# Reading a nanobody interface on an Mrr domain-containing protein

The surface covered by this nanobody combines a helical face, a neighboring helix, nearby strand residues and a few loops, with both hydrophobic and charged side chains on display. It belongs to a restriction endonuclease type IV Mrr domain-containing protein, and the sequence shown may be just one domain.

Target sequence: MEKGRNFRNTASFGKRQEYVVIAELLRRGFDVYQTLVDDQGIDCIIRQERGGELRYLDIQIKARSKECSSKDVGRFAAMNIIDPRPNYFFIFYSEQTNTYWVVPSEDLVKLAYRNKTGKKRVDTASISAMLEQMAQ

Starting nanobody (VHH): QVQLQESGGGLVQAGGSLRLSCAASGSTSRIALMGWYRQAPGKEREFVAGILRSGSTEYADSVKGRFTISRDNDTVYLQMNSLKPEDTAVYYCAALARPSPSSSPFYLYWGQGTQVTVSS

Modelled complex:
């Protein structure tokens, strides 16, 4: 029996991969701000200036280890989509192939169905199918 | 637009088998995923099984080892073995596709559903 809270490998992996994605965004020259707490579904924010106008992009990062047991590099866990909006994006990252996919939350929610609690949920198969076709 | 038509539902005794079919028509060349969802009375829809264009398959934990999804061209099948009363639901075929060329987002399209009833 476990005696208390275990340090979770999944959580530490996810945080490490967030840093990998953020480092790549910085390498590409984006103005990136990391959140201290991710309870709002936002891992980082990108500030942009377009035509003299400031805008802020909310980013949620979903990452997959090369050590995952699934053979499909685009396979990600099912997720609920909360508050889809024009400035909210998901970045999917596969470490195995060093592949990045950027998906607007408003596009991702179109794959969703409502679960038992009424939340909009996107299953693993739908995410995989979408990402597979985006690489073409 | 993609149109989906389910068939093969019915009444079966617990432990029995059924095979569901779903024929896709319309703009089927852009279908990335075909699959099955189910909705029991008073419950929300839930994912059951899916098959990607690549041939990869996905299953809900509750049906693994009992259900098998397969595809023949634009028709997808769900072989349902060792059926249980809790499998009773309306089964919906679904397809993930772009409604127009590659600049369009993907949408999840639905059939009208076929009833599966498993008696104890």
């Amino acid at each position: 029996m476990e005696k208390g809270r275990n340090f979770r490998n999944t959580a530490s992996f996810g945080k490490r991969q967030e840093y990998v994605v953020i480092a790549e965004l910085l390498r590409r020259g984006f103005d990136v701000y990391q959140t201290l707490v991710d309870d709002q579904g936002i891992d980082c924010i990108i500030r942009q200036e377009r035509g003299g106008e400031l805008r802020y992009l909310d980013i949620q990062i979903k990452a997959r280890s090369k050590e995952c047991s699934s053979k499909d590099v685009g396979r990600f866990a099912a997720m609920n989509i909360i508050d889809p909006r024009p400035n909210y994006f998901f970045i999917f990252y596969s470490e195995q192939t060093n592949t990045y996919w950027v998906v607007p939350s408003e596009d991702l929610v179109k794959l969703a169905y409502r679960n038992k609690t009424g939340k909009k949920r996107v299953d693993t198969a739908s995410i995989s199918a979408m990402l597979e076709q985006m690489a073409q | 637009q993609v149109q989906l038509q389910e068939s093969g539902g019915g009444l079966v005794q617990a432990g029995g088998s059924l095979r569901l079919s779903c024929a896709a028509s319309g703009s089927t060349s852009r279908i990335a995923l075909m699959g099955w969802y189910r909705q029991a009375p008073g419950k929300e829809r839930e994912f059951v099984a899916g098959i990607l264009r690549s041939g990869s398959t996905e299953y809900a934990d509750s049906v693994k080892g009992r259900f098998t999804i397969s595809r023949d061209n634009d028709t997808v099948y769900l072989q349902m073995n060792s059926l249980k009363p809790e499998d009773t639901a309306v089964y919906y075929c679904a397809a993930l596709a772009r409604p127009s060329p590659s600049s369009s987002p993907f949408y999840l399209y639905w059939g009208q559903g076929t009833q599966v009833t498993v008696s104890s």

Numbering runs sequentially along each chain and follows no antibody scheme. All structures and binding outcomes here are computed, not measured. Each variant carries one edit to the nanobody and is compared with the working design, the best one up to that point.

## The edges of the patch

What happens when Glu58 in CDR2 is changed to Pro?

Prediction: The variant is expected to be a stronger binder. Glu58 forms a salt bridge with target Arg75 and rests against Ala125, but also lies near the like charge of target Asp72. Proline only grazes Ala125, while binder Leu52 gains contact with target Glu132. Relief from repulsion may outweigh the lost salt bridge. Pro58 joins the working design.

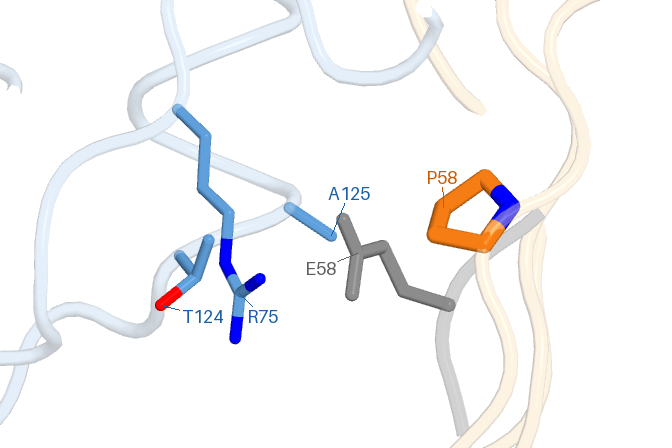
Glu58 to Pro near target Arg75 and Ala125, with the old side chain gray, the new one orange and target residues blue. Each close-up shows one of several predicted models, with close polar atoms joined by dashes; the text counts only contacts that most of the models share.

How does Leu108 to Arg, in CDR3, compare?

Prediction: The edit is predicted to be harmless, with no clear gain. Arginine keeps leucine's backbone hydrogen bond to target Lys110 and its contact with Leu111. It also reaches the target's Tyr113, forms a salt bridge with Asp123, and hydrogen bonds to Ser126 and the Leu111 backbone. However, binder Leu96 loses target Ala129 and Met130, which may offset these additions. Leu108 stays.

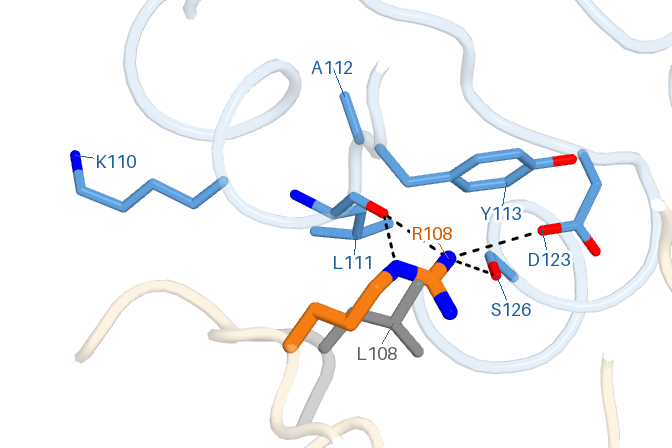
Leu108 to Arg with target Lys110, Leu111, Tyr113, Asp123 and Ser126.

What follows from Arg98 to Phe, also in CDR3?

Prediction: Predicted affinity falls sharply. Arg98 only brushes target Gln133 and Met134, yet the variant cannot be placed reliably on the target. Such light contacts do not explain the loss; an effect on loop shape is one possibility. Arg98 is kept.

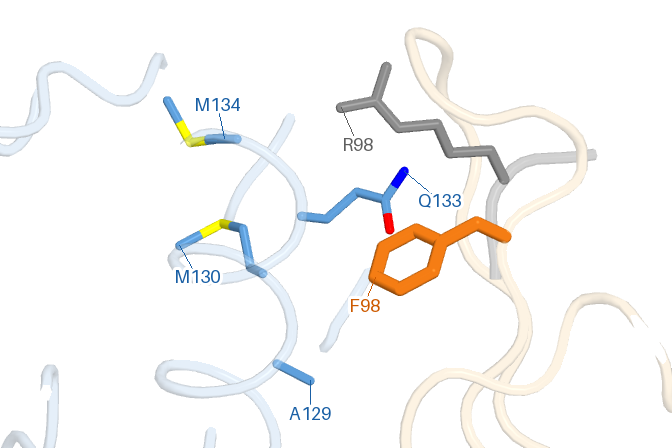
Arg98 to Phe near target Met130, Gln133 and Met134.

## The helical face around target Ala129

What is the effect of Leu52 to Phe in CDR2?

Prediction: The variant is expected to be a much weaker binder. Leu52 lies against target Ser128, Ala129 and Glu132, and no dependable complex emerges with phenylalanine. A broad, rigid ring may fit poorly where leucine sits close to the helix. Leu52 remains.

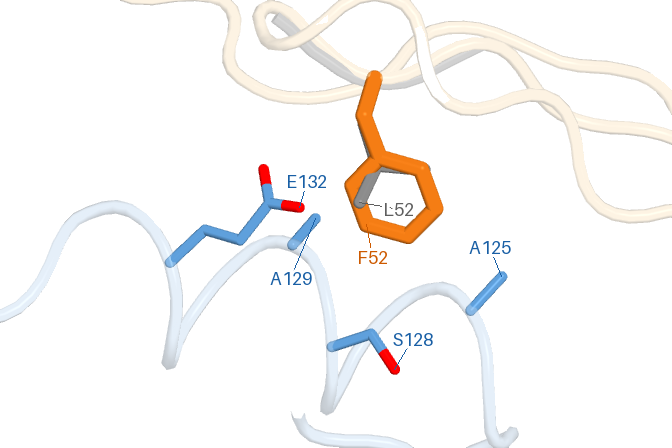
Leu52 to Phe, overlaid on the earlier design's pose, with target Ser128, Ala129 and Glu132.

In CDR1, what does Ala32 to Val do?

Prediction: The edit is predicted to be very harmful. Ala32 meets target Ala129 and Gln133, whereas the valine variant has no well-defined placement. Alanine permits a close approach, and valine's extra methyl groups probably crowd it. The working design keeps Ala32.

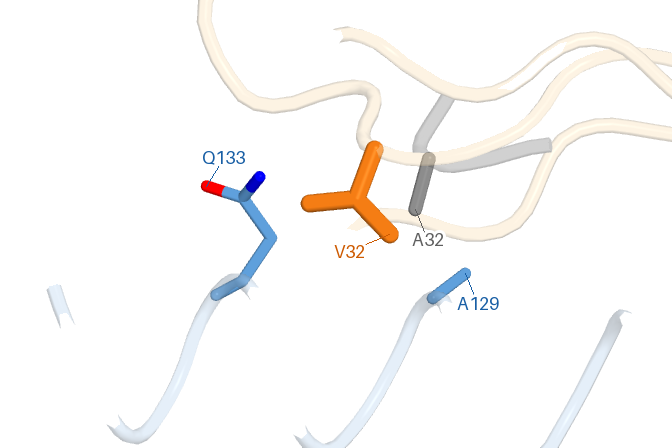
Ala32 to Val beside target Ala129 and Gln133.

How does Phe106 to Asn, in CDR3, turn out?

Prediction: This variant is predicted to bind far more weakly. Phe106 covers target Met130 and Gln133, and with asparagine the binding arrangement becomes uncertain. A small polar amide is plausibly a poor partner for methionine's nonpolar side chain. The edit is dropped.

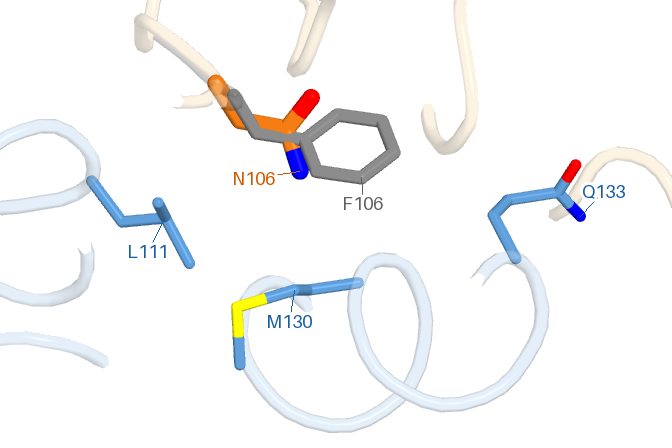
Phe106 to Asn, overlaid on the earlier design's pose, with target Leu111, Met130 and Gln133.

What about Leu33 to Asp in CDR1?

Prediction: Predicted affinity falls steeply. Leu33 rests on target Ala125 and Ala129, and the aspartate variant yields no trustworthy pose. Alanine side chains cannot compensate a buried charge, so the edit likely trades hydrophobic contact for a desolvation penalty. Leu33 stays.

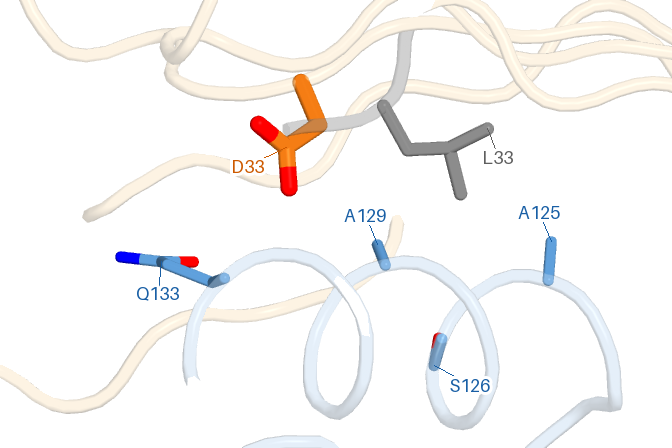
Leu33 to Asp near target Ala125, Ser126 and Ala129.

Back in CDR3, what results from Phe106 to Leu?

Prediction: The edit is predicted to be strongly harmful in this working design. In place of the ring's contacts with target Met130 and Gln133, there is no reliable complex to inspect. Leucine is also hydrophobic, so polarity cannot be the reason, and the contacts leave the cause open. Phe106 is retained.

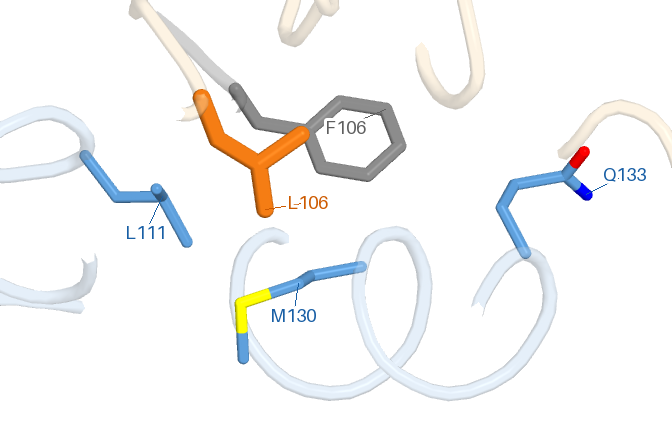
Phe106 to Leu, overlaid on the earlier design's pose, with target Leu111, Met130 and Gln133.

## CDR3 around target Lys110 and Leu111

What happens with Tyr107 to Phe?

Prediction: The variant is expected to be a far weaker binder. Tyr107 leans on target Lys110, but phenylalanine makes no consistent target contact. The nanobody shifts, and its Leu52 loses target Glu132. The edit removes only a hydroxyl, which has no modelled hydrogen bond to the target, so the contacts do not explain a loss this large. Tyr107 stays.

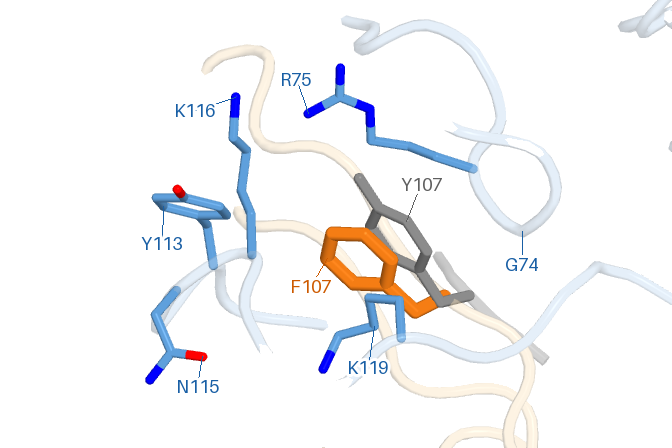
Tyr107 to Phe, with the old binder overlaid on the new pose, near target Arg75, Tyr113, Asn115 and Lys116.

How does the nanobody respond to Pro105 to Arg?

Prediction: It is predicted to bind much more weakly. Pro105 sits against target Asp107 and Lys110. Arginine forms a salt bridge with that aspartate but brings its positive charge near the lysine, and the pose moves. Repulsion, the loss of proline's backbone constraint, or both may be responsible. Pro105 is kept.

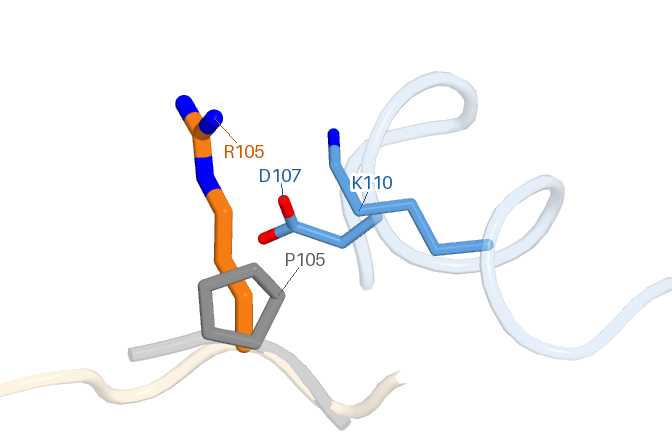
Pro105 to Arg beside target Asp107 and Lys110.

And what of Pro105 to Phe?

Prediction: Predicted affinity falls a long way. Proline's contacts with target Asp107 and Lys110 give way to an uncertain placement. Since a charged and an uncharged replacement both do badly, proline's compact shape or its hold on the loop probably matters. The working design is unchanged.

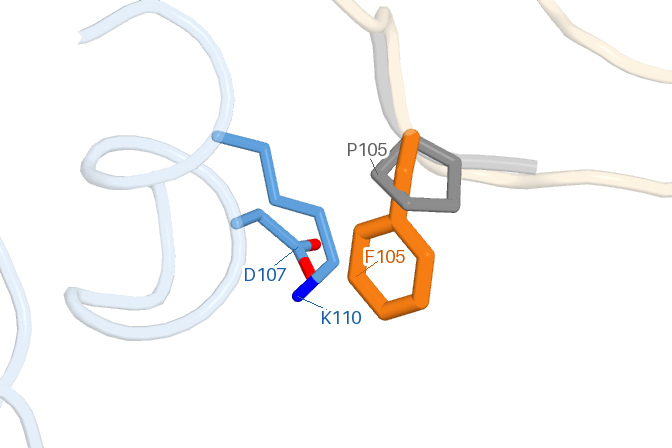
Pro105 to Phe, overlaid on the earlier design's pose, with target Asp107 and Lys110.

What does Leu96 to Gln do near the start of CDR3?

Prediction: The edit is predicted to be helpful. Leu96 touches target Leu111, Ser126, Ala129 and Met130. Glutamine still lies against Leu111 and Met130 and adds hydrogen bonds to the target backbone at Ser126 and Met130, although binder Leu52 loses target Glu132. Its methylene groups seem to preserve packing while its amide finds polar partners. Gln96 is carried forward.

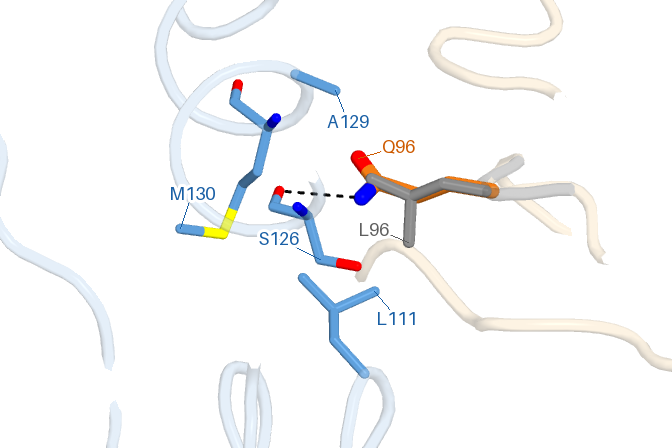
Leu96 to Gln among target Leu111, Ser126, Ala129 and Met130.

With Gln96 in place, how does Leu108 to Tyr fare?

Prediction: The variant is expected to be a much weaker binder. Leu108 contacts target Leu111 and makes a backbone hydrogen bond with Lys110, but tyrosine gives no credible pose. Arginine was tolerated in the earlier working design, so the stiff ring is a likelier obstacle than length alone. Leu108 remains.

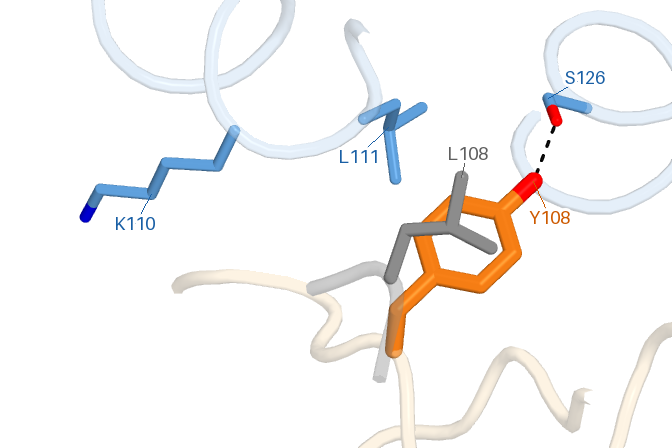
Leu108 to Tyr near target Lys110, Leu111 and Ser126.

What is the effect of Gln96 to Asn?

Prediction: Predicted affinity falls. Asparagine still touches target Leu111 and hydrogen bonds to Ser126, but loses glutamine's packing and hydrogen bond with Met130. Binder Leu33 also loses target Ala129, and binder Tyr37 its bond to target Ser126, despite new contacts for binder Phe106 and Leu108. The amide apparently needs glutamine's extra reach, so Gln96 stays.

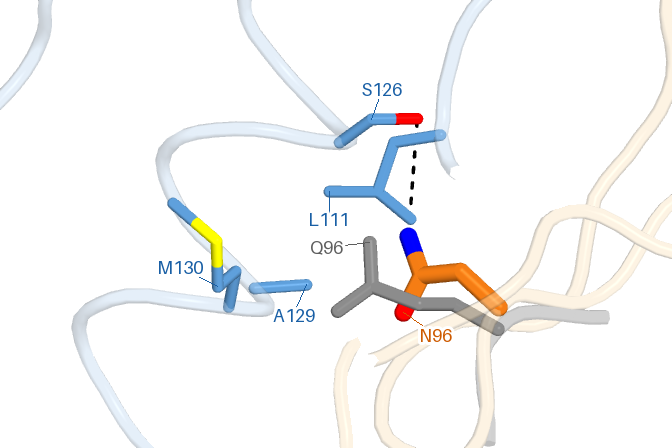
Gln96 to Asn with target Leu111, Ser126, Ala129 and Met130.

What happens when Phe106 to Leu is made in the design carrying Gln96?

Prediction: The edit is predicted to be harmless, leaving the result about level. Leucine takes over the ring's contacts with target Met130 and Gln133, while binder Leu52 gains target Glu132 and binder Gln96 gains target Ala129. The same edit was very damaging alongside Leu96. Gln96 may steady this region enough to allow a smaller side chain, although the earlier pose was too uncertain to confirm that. Without a gain, Phe106 is kept.

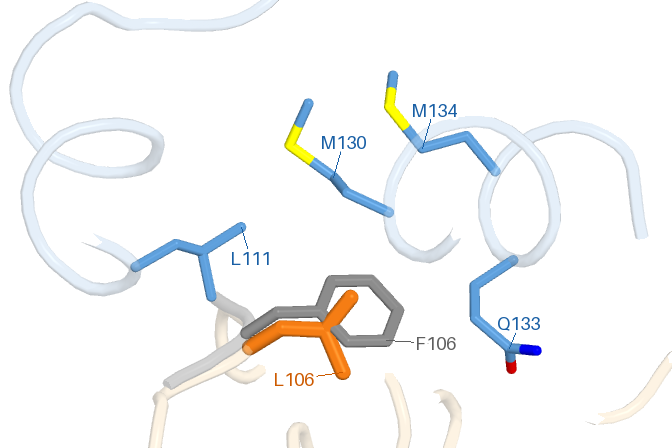
Phe106 to Leu near target Leu111, Met130 and Gln133.

How does Leu108 to Pro compare?

Prediction: This variant is predicted to bind far more weakly, and its placement is unresolved. Both leucine and arginine at this position form a backbone hydrogen bond with target Lys110. Proline lacks a backbone NH and restricts the chain's shape, either of which could disrupt that pairing and the contact with target Leu111. The edit is set aside.

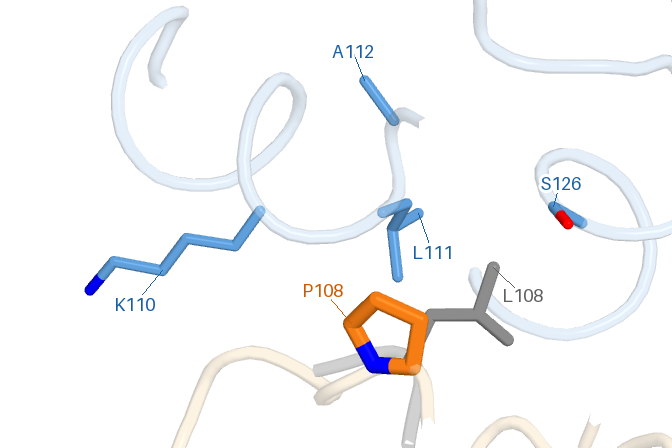
Leu108 to Pro near target Lys110, Leu111 and Ala112.

## CDR2 beside target Glu132

What follows from Ser54 to Phe?

Prediction: Predicted affinity is essentially unchanged. Serine's hydrogen bond to target Glu132 is replaced by ring contact with the same residue, and binder Arg53 gains a hydrogen bond to target Gln133. The exchange appears roughly even, so Ser54 stays.

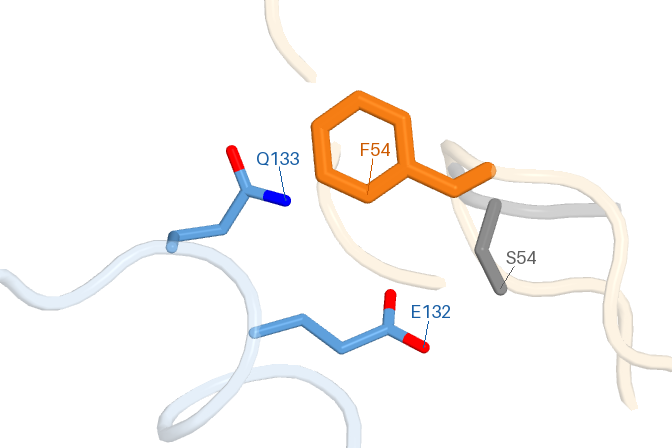
Ser54 to Phe beside target Glu132 and Gln133.

What does Ser54 to Thr do?

Prediction: The variant is expected to be a weaker binder. Threonine retains a hydroxyl but only skims target Glu132, without serine's hydrogen bond. Its branching may misdirect the hydroxyl while offering none of phenylalanine's compensating contact. Ser54 is retained.

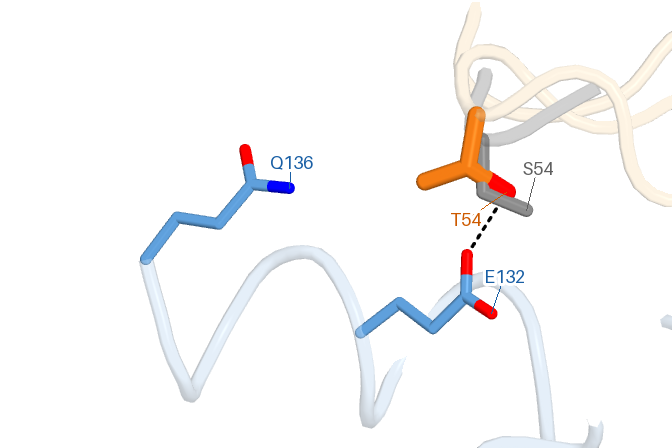
Ser54 to Thr near target Glu132 and Gln136.

## The interface as a whole

The best design overall combines Glu58 to Pro with Leu96 to Gln. It is predicted to bind more tightly than the starting nanobody, with moderate confidence in the modelled interface.

Final nanobody: QVQLQESGGGLVQAGGSLRLSCAASGSTSRIALMGWYRQAPGKEREFVAGILRSGSTPYADSVKGRFTISRDNDTVYLQMNSLKPEDTAVYYCAAQARPSPSSSPFYLYWGQGTQVTVSS

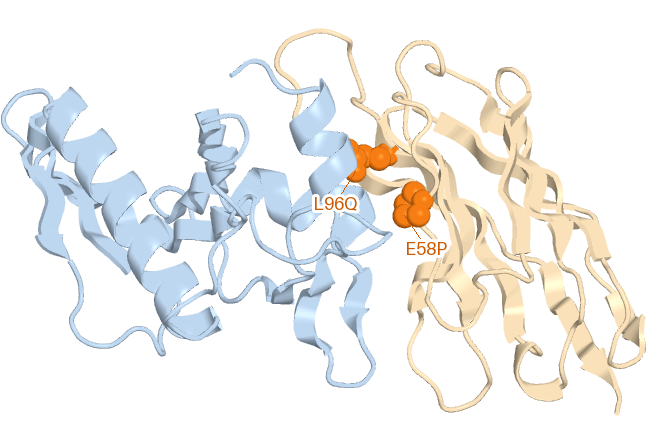
The final complex, with the target pale blue, the binder pale orange and side chains that differ from the start as orange spheres.

Along the target helix from Ala125 to Gln133, the predictions favor a close fit: small Ala32 and aliphatic Leu33 and Leu52 on the binder. Binder position 96 does best with glutamine, long enough to pack on target Leu111 and Met130 while hydrogen bonding to the backbone. Position 106 favors a hydrophobic residue over target Met130, with leucine matching phenylalanine only alongside Gln96. Position 54 accepts serine or phenylalanine at target Glu132, and position 58 prefers proline to glutamate.

Around target Lys110, the predictions favor keeping binder Pro105, Tyr107 and a flexible side chain at 108 that preserves the backbone hydrogen bond. Binder Arg98 also appears worth keeping. The framework contributes too, though untested by edits: Tyr37 hydrogen bonds to target Asp123 and Ser126, while Tyr37, Arg45 and Trp110 meet target Tyr113.

The predictions argue against extra bulk at binder positions 32 and 52, negative charge at 33, asparagine at 96 or 106, threonine at 54, and tyrosine or proline at 108. They give little reason to pursue salt bridges alone: neither new one brings a predicted gain, and one of the helpful edits gives a salt bridge up.